Mutating a minibinder against a Flavobacterium OB-fold protein

The target was an OB-fold nucleic acid binding domain-containing protein from Flavobacterium.

Target sequence: MKNVFFLLIMLTALKSFSQDTIPTSRAKEFIGKEVWVRGTVASVKQATAENNVAYINVDKSFPDNVFTVVINTKYAQRLKLNLAAAKGKKILVKGKITVEKNNGQTPQIFNPTQIQIK

Starting binder sequence: QGLSPVELYRKYKKLINRYYDFEEAQDEAAEEGESEEEAERKRMEFLEELLQEVEDEEDRAAILEMLQ

In silico complex, binder last:
Amino acid sequence: MKNVFFLLIMLTALKSFSQDTIPTSRAKEFIGKEVWVRGTVASVKQATAENNVAYINVDKSFPDNVFTVVINTKYAQRLKLNLAAAKGKKILVKGKITVEKNNGQTPQIFNPTQIQIK
Amino acid sequence: QGLSPVELYRKYKKLINRYYDFEEAQDEAAEEGESEEEAERKRMEFLEELLQEVEDEEDRAAILEMLQ
Repeated sequence: MKNVFFLLIMLTALKSFSQDTIPTSRAKEFIGKEVWVRGTVASVKQATAENNVAYINVDKSFPDNVFTVVINTKYAQRLKLNLAAAKGKKILVKGKITVEKNNGQTPQIFNPTQIQIK
Repeated sequence: QGLSPVELYRKYKKLINRYYDFEEAQDEAAEEGESEEEAERKRMEFLEELLQEVEDEEDRAAILEMLQ
């Protein structure tokens, strides 16, 4: 009884920590804060030779964008991310949510501190 | 208040790309046995030199925060 009860408590706690994420629909509530965001990769705009960043649109693509991860290509390589195959996969990201001052509707995370695409 | 990381990247693209090239070189030094303390010292030194090229004080502070 005690061992089974203790195991269930530990499993519940682990799920709680791993599931303390927000959906993209709530990202605007956390501008300026570092949070975990969850969703599905809707599209990826690959880096160009001139800018060295890729854009990952989560849940909805342009023009209906709701949340975007912007990531430097060398950083993505260090993390071994396969952005070319990312569309349709689940994504979890941790980072500071910001909006552009001059185009400030879509919340963004630049170079997240944690990123998983599975 | 100020420019976001994405807007700062657009405005200072060449400068920030030079920083990322530096980070790549730091990864190679770490593979050759450089300590974390030495790497951080070099990183901050390089970043300080790089940021001298940024005249706008608000932008300079925001880039520093973005790249830490």

All structures and binding effects described here came from computation, not from measurement.

The first candidate changed asparagine 17 to aspartate and glutamate 24 to isoleucine, both in the binder's second helix, and was expected to raise affinity for the target. Asn17 had only grazed the target's Asn52, whereas Asp17 hydrogen-bonded to Asn72 and lay against Lys74. Ile24 gave up a salt bridge to Lys74 and settled against Gln77 and Arg78 on the target's helix, whose long side chains offer carbon to a hydrophobic neighbor. Either mutation could have supplied the gain, and both entered the baseline.

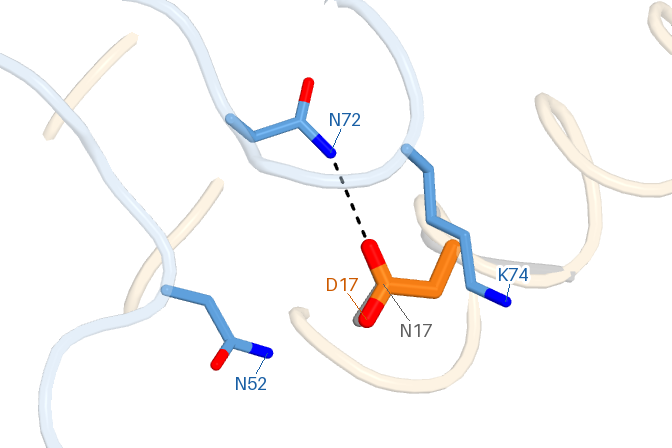
Asparagine 17 to aspartate, with the old binder laid onto the new pose, the old side chain gray, the new one orange, and target Asn52, Asn72 and Lys74 blue. The close-ups each come from a single predicted structure, whose polar contacts are dashed; the description keeps to bonds found in a majority of the models.

Changing arginine 10 to aspartate and aspartate 17 to glutamine appeared strongly detrimental to predicted binding. The binder could no longer be placed reliably. Arg10, in the first helix, had hydrogen-bonded to the target's Tyr55 and paired with Glu100, which an aspartate would tend to repel. Gln17 also removed the negative charge beside the target's Lys74, so there were plausible causes at both sites.

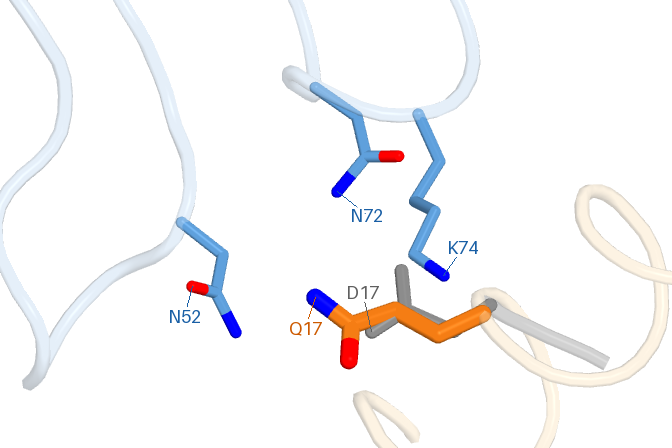
Aspartate 17 to glutamine, shown with target Asn52, Asn72 and Lys74.

For the candidate with valine 6 to methionine and isoleucine 63 to leucine, modelled binding deteriorated sharply. Met6, in the first helix, touched the target's Val70, Glu100 and Phe110 just as valine had, and position 63, in the fourth helix, had no stable contact either way. Nearby, however, the binder's Glu7 lost its hold on Glu100 and the Lys101 backbone, and Arg10 lost its bond to Tyr55. The longer methionine may have displaced the first helix, though Leu63 could have acted through the binder's fold.

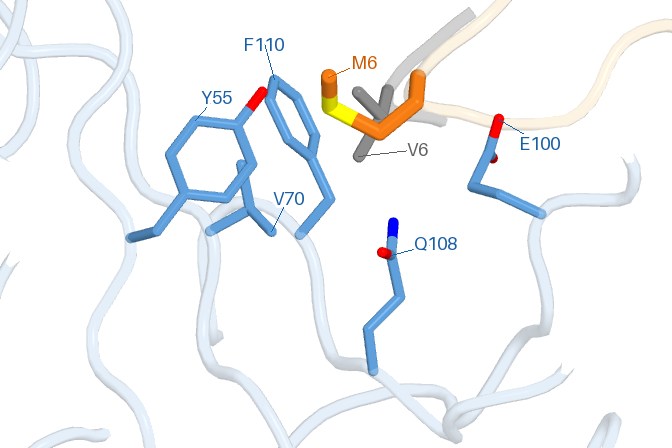
Valine 6 to methionine, shown with target Tyr55, Val70, Glu100, Gln108 and Phe110.

Next, glutamate 23 to proline and isoleucine 24 to tyrosine were examined. Predicted binding was greatly diminished. Glu23 had formed a salt bridge with the target's Arg78, and Ile24 had rested against Gln77 and Arg78, but neither replacement kept a lasting contact. Proline lacks the amide hydrogen that a helix needs and may have distorted this stretch, while tyrosine may have been too bulky.

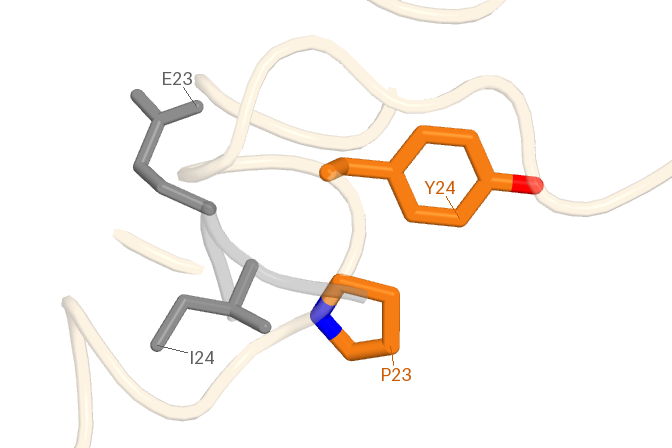
Isoleucine 24 to tyrosine and glutamate 23 to proline, with the old binder laid onto the new pose and no target residue close enough to draw.

Mutating aspartate 17 to leucine and aspartate 21 to phenylalanine was expected to lower affinity severely. No trustworthy binding mode emerged. These aspartates, a turn apart on the second helix, had both touched the target's Lys74, with Asp21 forming a salt bridge and Asp17 also bonding to Asn72. Hydrophobic side chains could provide neither interaction.

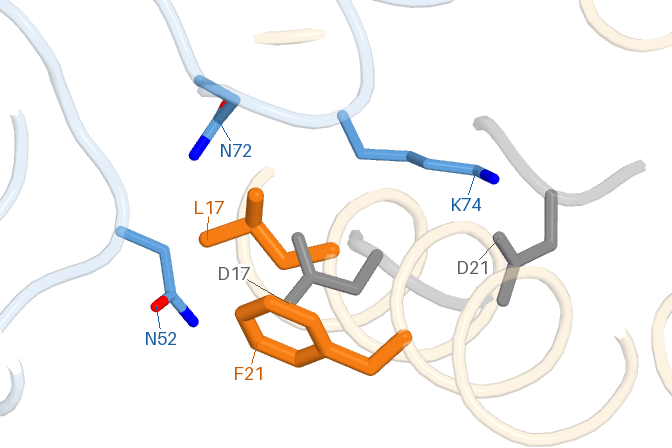
Aspartate 17 to leucine and aspartate 21 to phenylalanine, shown with target Asn52, Asn72 and Lys74.

Proline 5 to leucine with valine 6 to histidine appeared highly detrimental to computed binding. The binder's placement became uncertain. At the start of the first helix, Pro5 had sat against the target's Thr98 and Phe110, and Val6 against Val70, Glu100 and Phe110. A polar imidazole may have suited this largely hydrophobic patch poorly, and leucine lacked proline's compact ring.

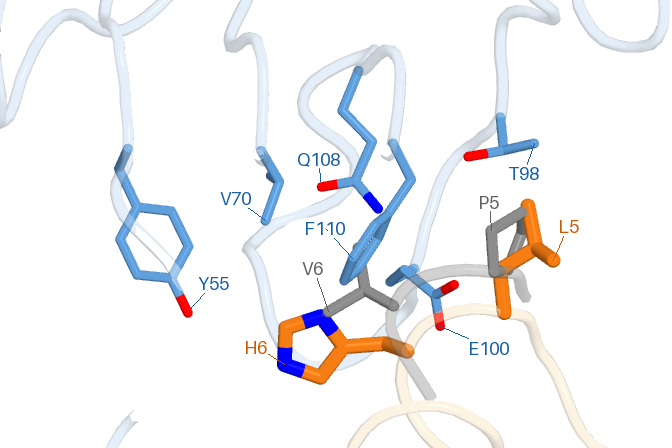
Valine 6 to histidine and proline 5 to leucine, shown with target Tyr55, Val70, Thr98, Glu100, Gln108 and Phe110.

With proline 5 to isoleucine alone, predicted binding deteriorated steeply. Again there was no reliable pose, so hydrophobicity was evidently not enough beside the target's Thr98 and Phe110. Proline fits well in the first turn of a helix, and it probably both shaped the backbone and matched the available space. That could also have contributed to the result with Leu5.

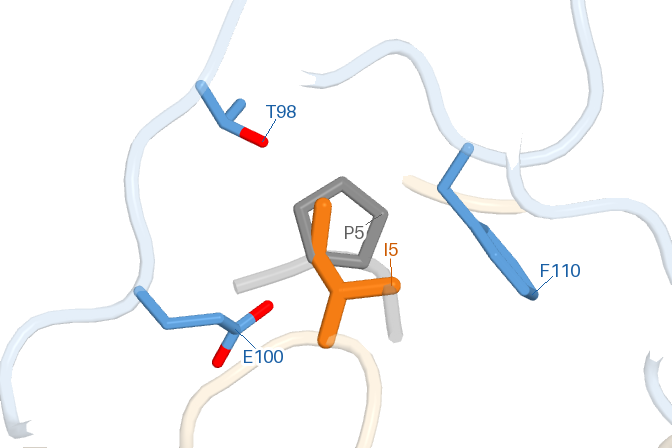
Proline 5 to isoleucine, shown with target Thr98, Glu100 and Phe110.

Another candidate tested valine 6 to serine with aspartate 17 back to asparagine. Modelled binding was much diminished. Ser6 stayed beside the target's Glu100 and gained a hydrogen bond to Gln108, but left Val70 and Phe110, while the binder's Arg10 let go of Tyr55. Asn17 bonded to the target's Asn52 and Asn72 but no longer touched Lys74. The new hydrogen bonds apparently could not compensate for the lost packing, the lost charge, or both.

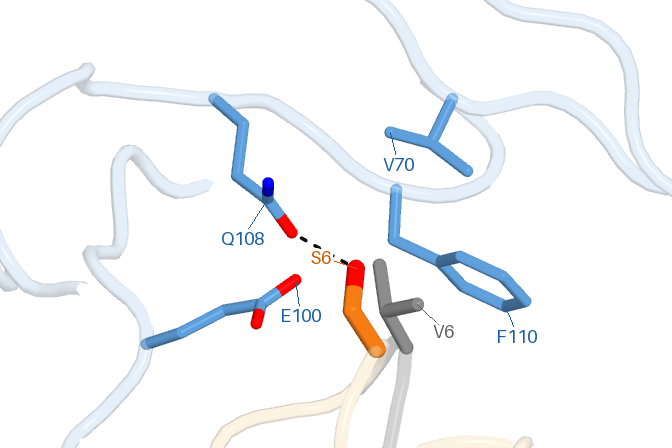
Valine 6 to serine, shown with target Val70, Glu100, Gln108 and Phe110.

Tyrosine 9 to asparagine, in the first helix, was expected to leave affinity about intact. Tyr9 had lain across the target's Asn52, Val53, Asn72 and Phe110. Asn9 still reached Val53 and Phe110 and hydrogen-bonded to Asn72, perhaps offsetting the contacts that the binder's Pro5 lost with Thr98 and Val6 lost with Val70 and Glu100. The ring seemed dispensable, but with no clear gain the baseline kept tyrosine.

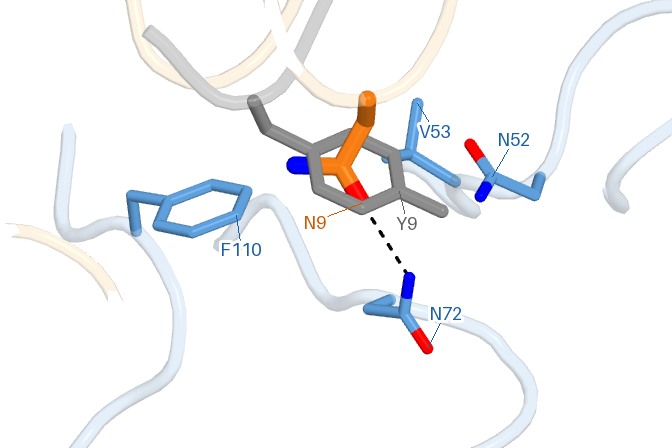
Tyrosine 9 to asparagine, shown with target Asn52, Val53, Asn72 and Phe110.

Aspartate 21 to phenylalanine, now on its own, appeared very damaging to predicted binding. The salt bridge to the target's Lys74 was no longer possible, and no dependable pose remained. This mutation was therefore enough to account for the earlier result alongside Leu17, whose own effect stayed unknown. Lost charge and added bulk were both plausible causes.

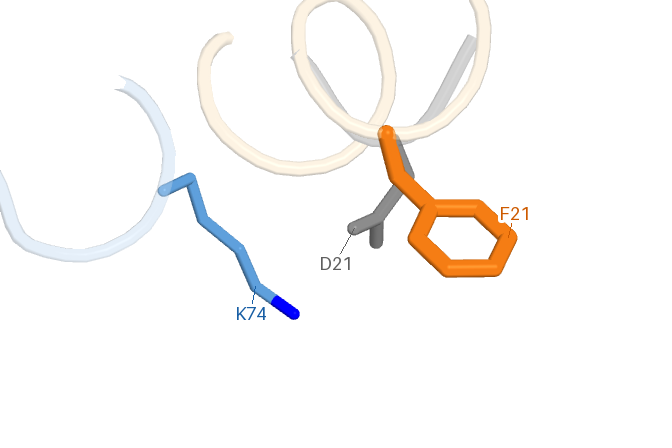
Aspartate 21 to phenylalanine, with the variant laid onto the earlier design's pose and target Lys74 drawn.

For tyrosine 9 to tryptophan with aspartate 27 to tryptophan, computed binding deteriorated drastically. The complex had no well-supported arrangement. Trp9 may have crowded the surface around the target's Val53, Asn72 and Phe110, which had accepted both tyrosine and asparagine. Trp27, in the second helix, removed a salt bridge to the target's Arg78, and the two effects could not be separated.

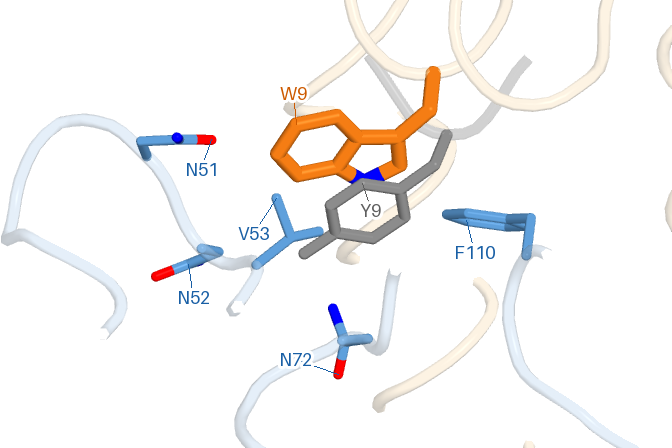
Tyrosine 9 to tryptophan, shown with target Asn51, Asn52, Val53, Asn72 and Phe110.

Serine 4 to isoleucine was then examined with isoleucine 24 to aspartate. Predicted binding fell a long way, leaving no credible pose. Ser4, just before the first helix, had only brushed the target's Thr98, Val99 and Glu100, but serine in such a position often caps a helix, which isoleucine cannot do. Asp24 was probably too short and polar to replace isoleucine against the target's Gln77 and Arg78.

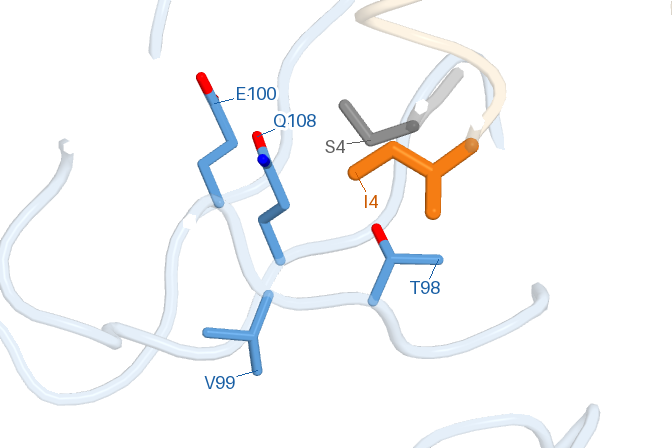
Serine 4 to isoleucine, shown with target Thr98, Val99, Glu100 and Gln108.

Glutamine 1 to lysine with aspartate 27 to asparagine was expected to lower affinity. The backbone of Gln1, at the binder's terminus, had hydrogen-bonded to the target's Lys101, whereas Lys1 made no persistent contact, possibly because like charges repelled. Asn27 still touched the target's Arg78 but could not form a salt bridge. That suggested a role for the charge, although Lys1 may have shared the cost.

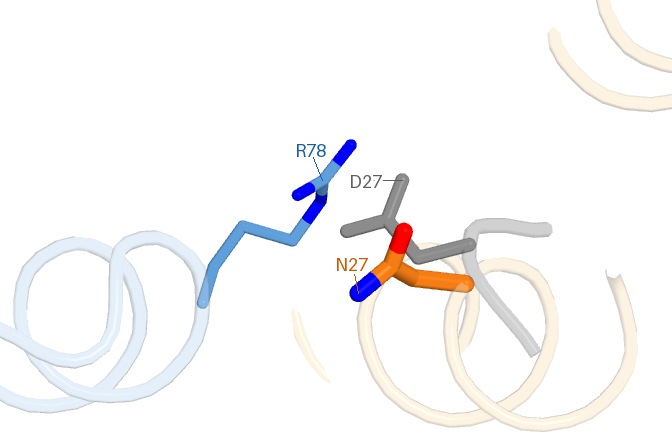
Aspartate 27 to asparagine, shown with target Arg78.

Glutamate 23 to leucine appeared beneficial to predicted binding. Leu23 surrendered the salt bridge to the target's Arg78 but stayed against its side chain. With the binder's Asp27 already pairing with that arginine, a helix-favoring hydrophobic residue may have been more useful than another carboxylate. This also suggested that lost charge had not been the trouble with Pro23. Leu23 joined the baseline.

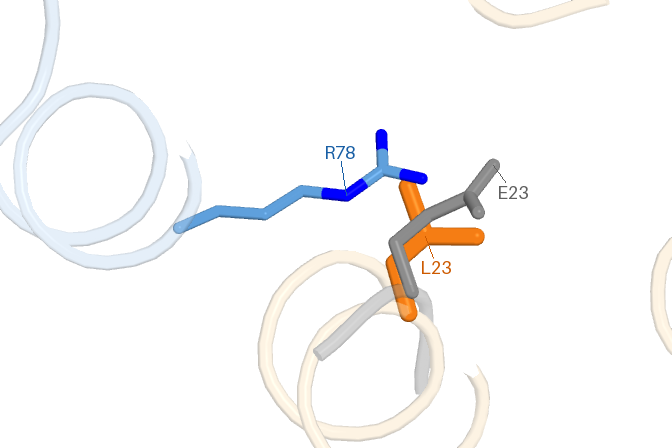
Glutamate 23 to leucine, shown with target Arg78.

For glutamine 1 to arginine with isoleucine 24 back to glutamate, modelled binding deteriorated. Arg1 lost glutamine's now marginal contact with the target's Lys101. Glu24 scarcely reached Arg78 and no longer lay against Gln77, although the binder's Tyr20 gained contact with Asn72. The result fitted a preference for isoleucine at 24, but a penalty from the positive terminal residue could not be excluded.

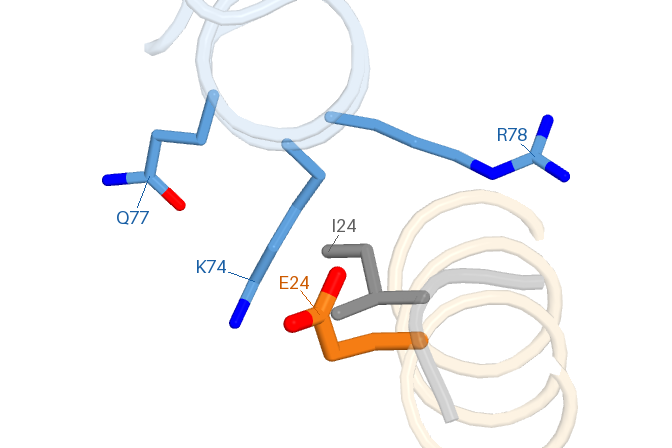
Isoleucine 24 to glutamate, shown with target Lys74, Gln77 and Arg78.

Here tyrosine 9 to lysine and aspartate 17 to glutamate were examined. Predicted binding was heavily diminished, and the binder adopted a different pose. Lys9 paired with the target's Asp20, far from tyrosine's partners Val53, Asn72 and Phe110, while Glu17 left Asn72 and Lys74 and just skimmed Lys118. These contacts described the relocation without revealing which mutation had caused it.

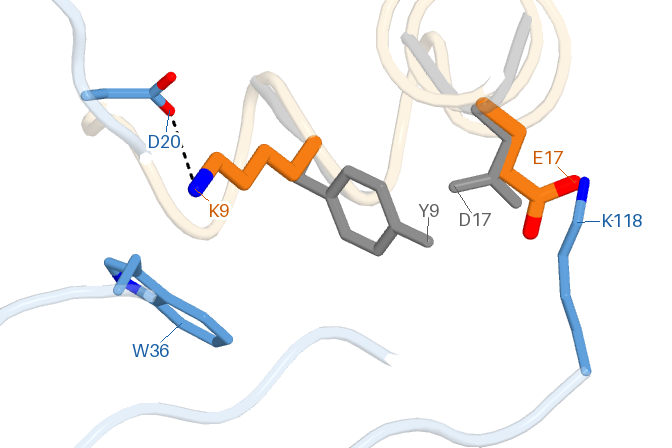
Tyrosine 9 to lysine and aspartate 17 to glutamate, with the old binder laid onto the new pose and target Asp20, Trp36 and Lys118 drawn.

Valine 6 to leucine with lysine 13 to proline was expected to raise affinity. Leu6 kept the target's Val70, Glu100 and Phe110 and also reached Gln108, while the binder's Glu7 gained contact with Lys101 and hydrogen bonds to the backbone and side chain of Asn102. Pro13 abandoned lysine's contacts with the target's Asn52 and Glu50 backbone, but it sat near the start of the second helix, where proline is more easily accommodated. Better filling by leucine or a backbone adjustment by proline could explain the gain, and both were carried forward.

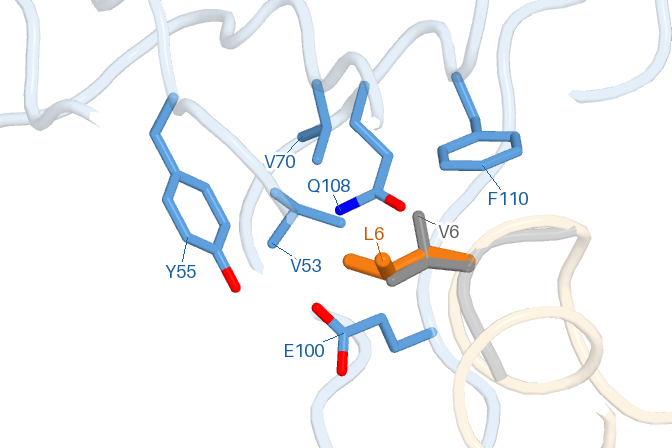
Valine 6 to leucine, shown with target Val53, Tyr55, Val70, Glu100, Gln108 and Phe110.

Leucine 6 to methionine with tyrosine 20 to phenylalanine appeared strongly detrimental to computed binding. Met6 exchanged the target's Val70 and Gln108 for Tyr55, and the binder's Glu7 lost its side-chain contacts with Lys101 and its bonds to Asn102. Without a hydroxyl, Phe20 could not hydrogen-bond to the target's Asn111, and it shifted from Lys74 and Tyr75 toward Val53, Asn72 and Phe110. New contacts from the binder's Tyr9 and Asp17 to Asn52, and from Ile16 to Phe110, did not compensate. Met6 had again accompanied a loosening around Glu7, though it was never tested alone.

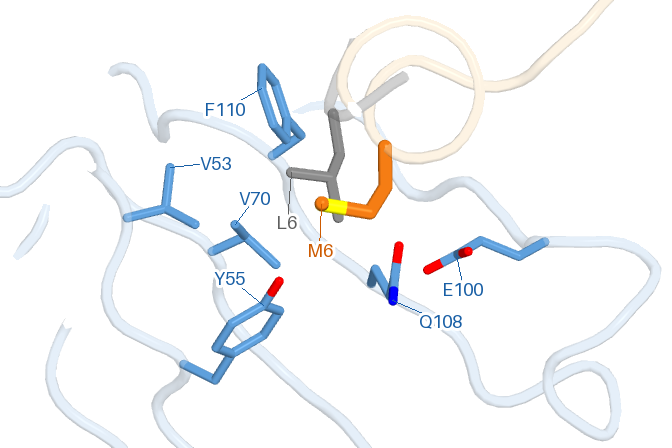
Leucine 6 to methionine, shown with target Val53, Tyr55, Val70, Glu100, Gln108 and Phe110.

The best design overall carried Leu6, Pro13, Asp17, Leu23 and Ile24. It was predicted to bind far better than the starting binder, with a confidently modelled interface.

Final binder sequence: QGLSPLELYRKYPKLIDRYYDFLIAQDEAAEEGESEEEAERKRMEFLEELLQEVEDEEDRAAILEMLQ

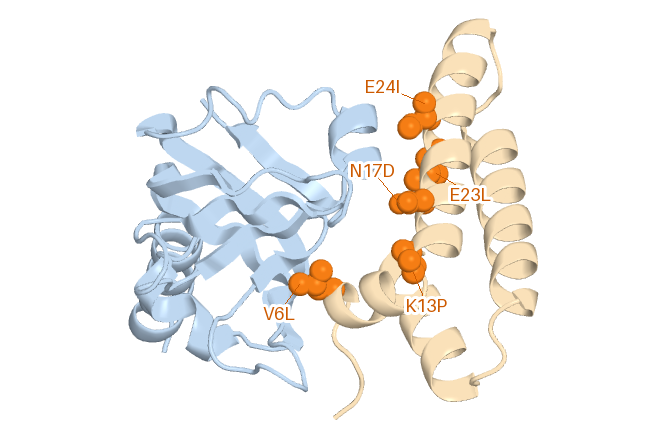
The whole final complex, with the target pale blue, the binder pale orange, and side chains that differ from the start as orange spheres.

On the target's strands around Val70 and Phe110, the predictions favored proline at binder position 5 and a branched aliphatic residue at 6, with leucine in the best design. Position 9 accepted tyrosine or asparagine. Alongside them, Arg10 engaged the target's Tyr55 and Glu100, and Glu7 held the loop at Lys101 and Asn102. The binder's Met66 against Phe110 and Glu65 against Lys96 also persisted, but were never varied.

Along the target's helix, the predictions favored short acids at binder positions 17 and 21 for Lys74 and at 27 for Arg78, with hydrophobic Leu23 against Arg78 and Ile24 against Gln77 and Arg78. They also favored keeping Tyr20, whose hydroxyl reached the target's Asn111.

The clearest things to avoid were isoleucine at 5 and phenylalanine at 21, each predicted to be very costly alone. Paired mutations argued less directly against methionine or polar residues at 6, tryptophan or lysine at 9, an acid at 10 or 24, proline at 23, a positive residue at 1, and replacing Ser4. Overall, the predictions favored close-fitting hydrophobic side chains with charges in specific places, rather than simply more bulk or more salt bridges.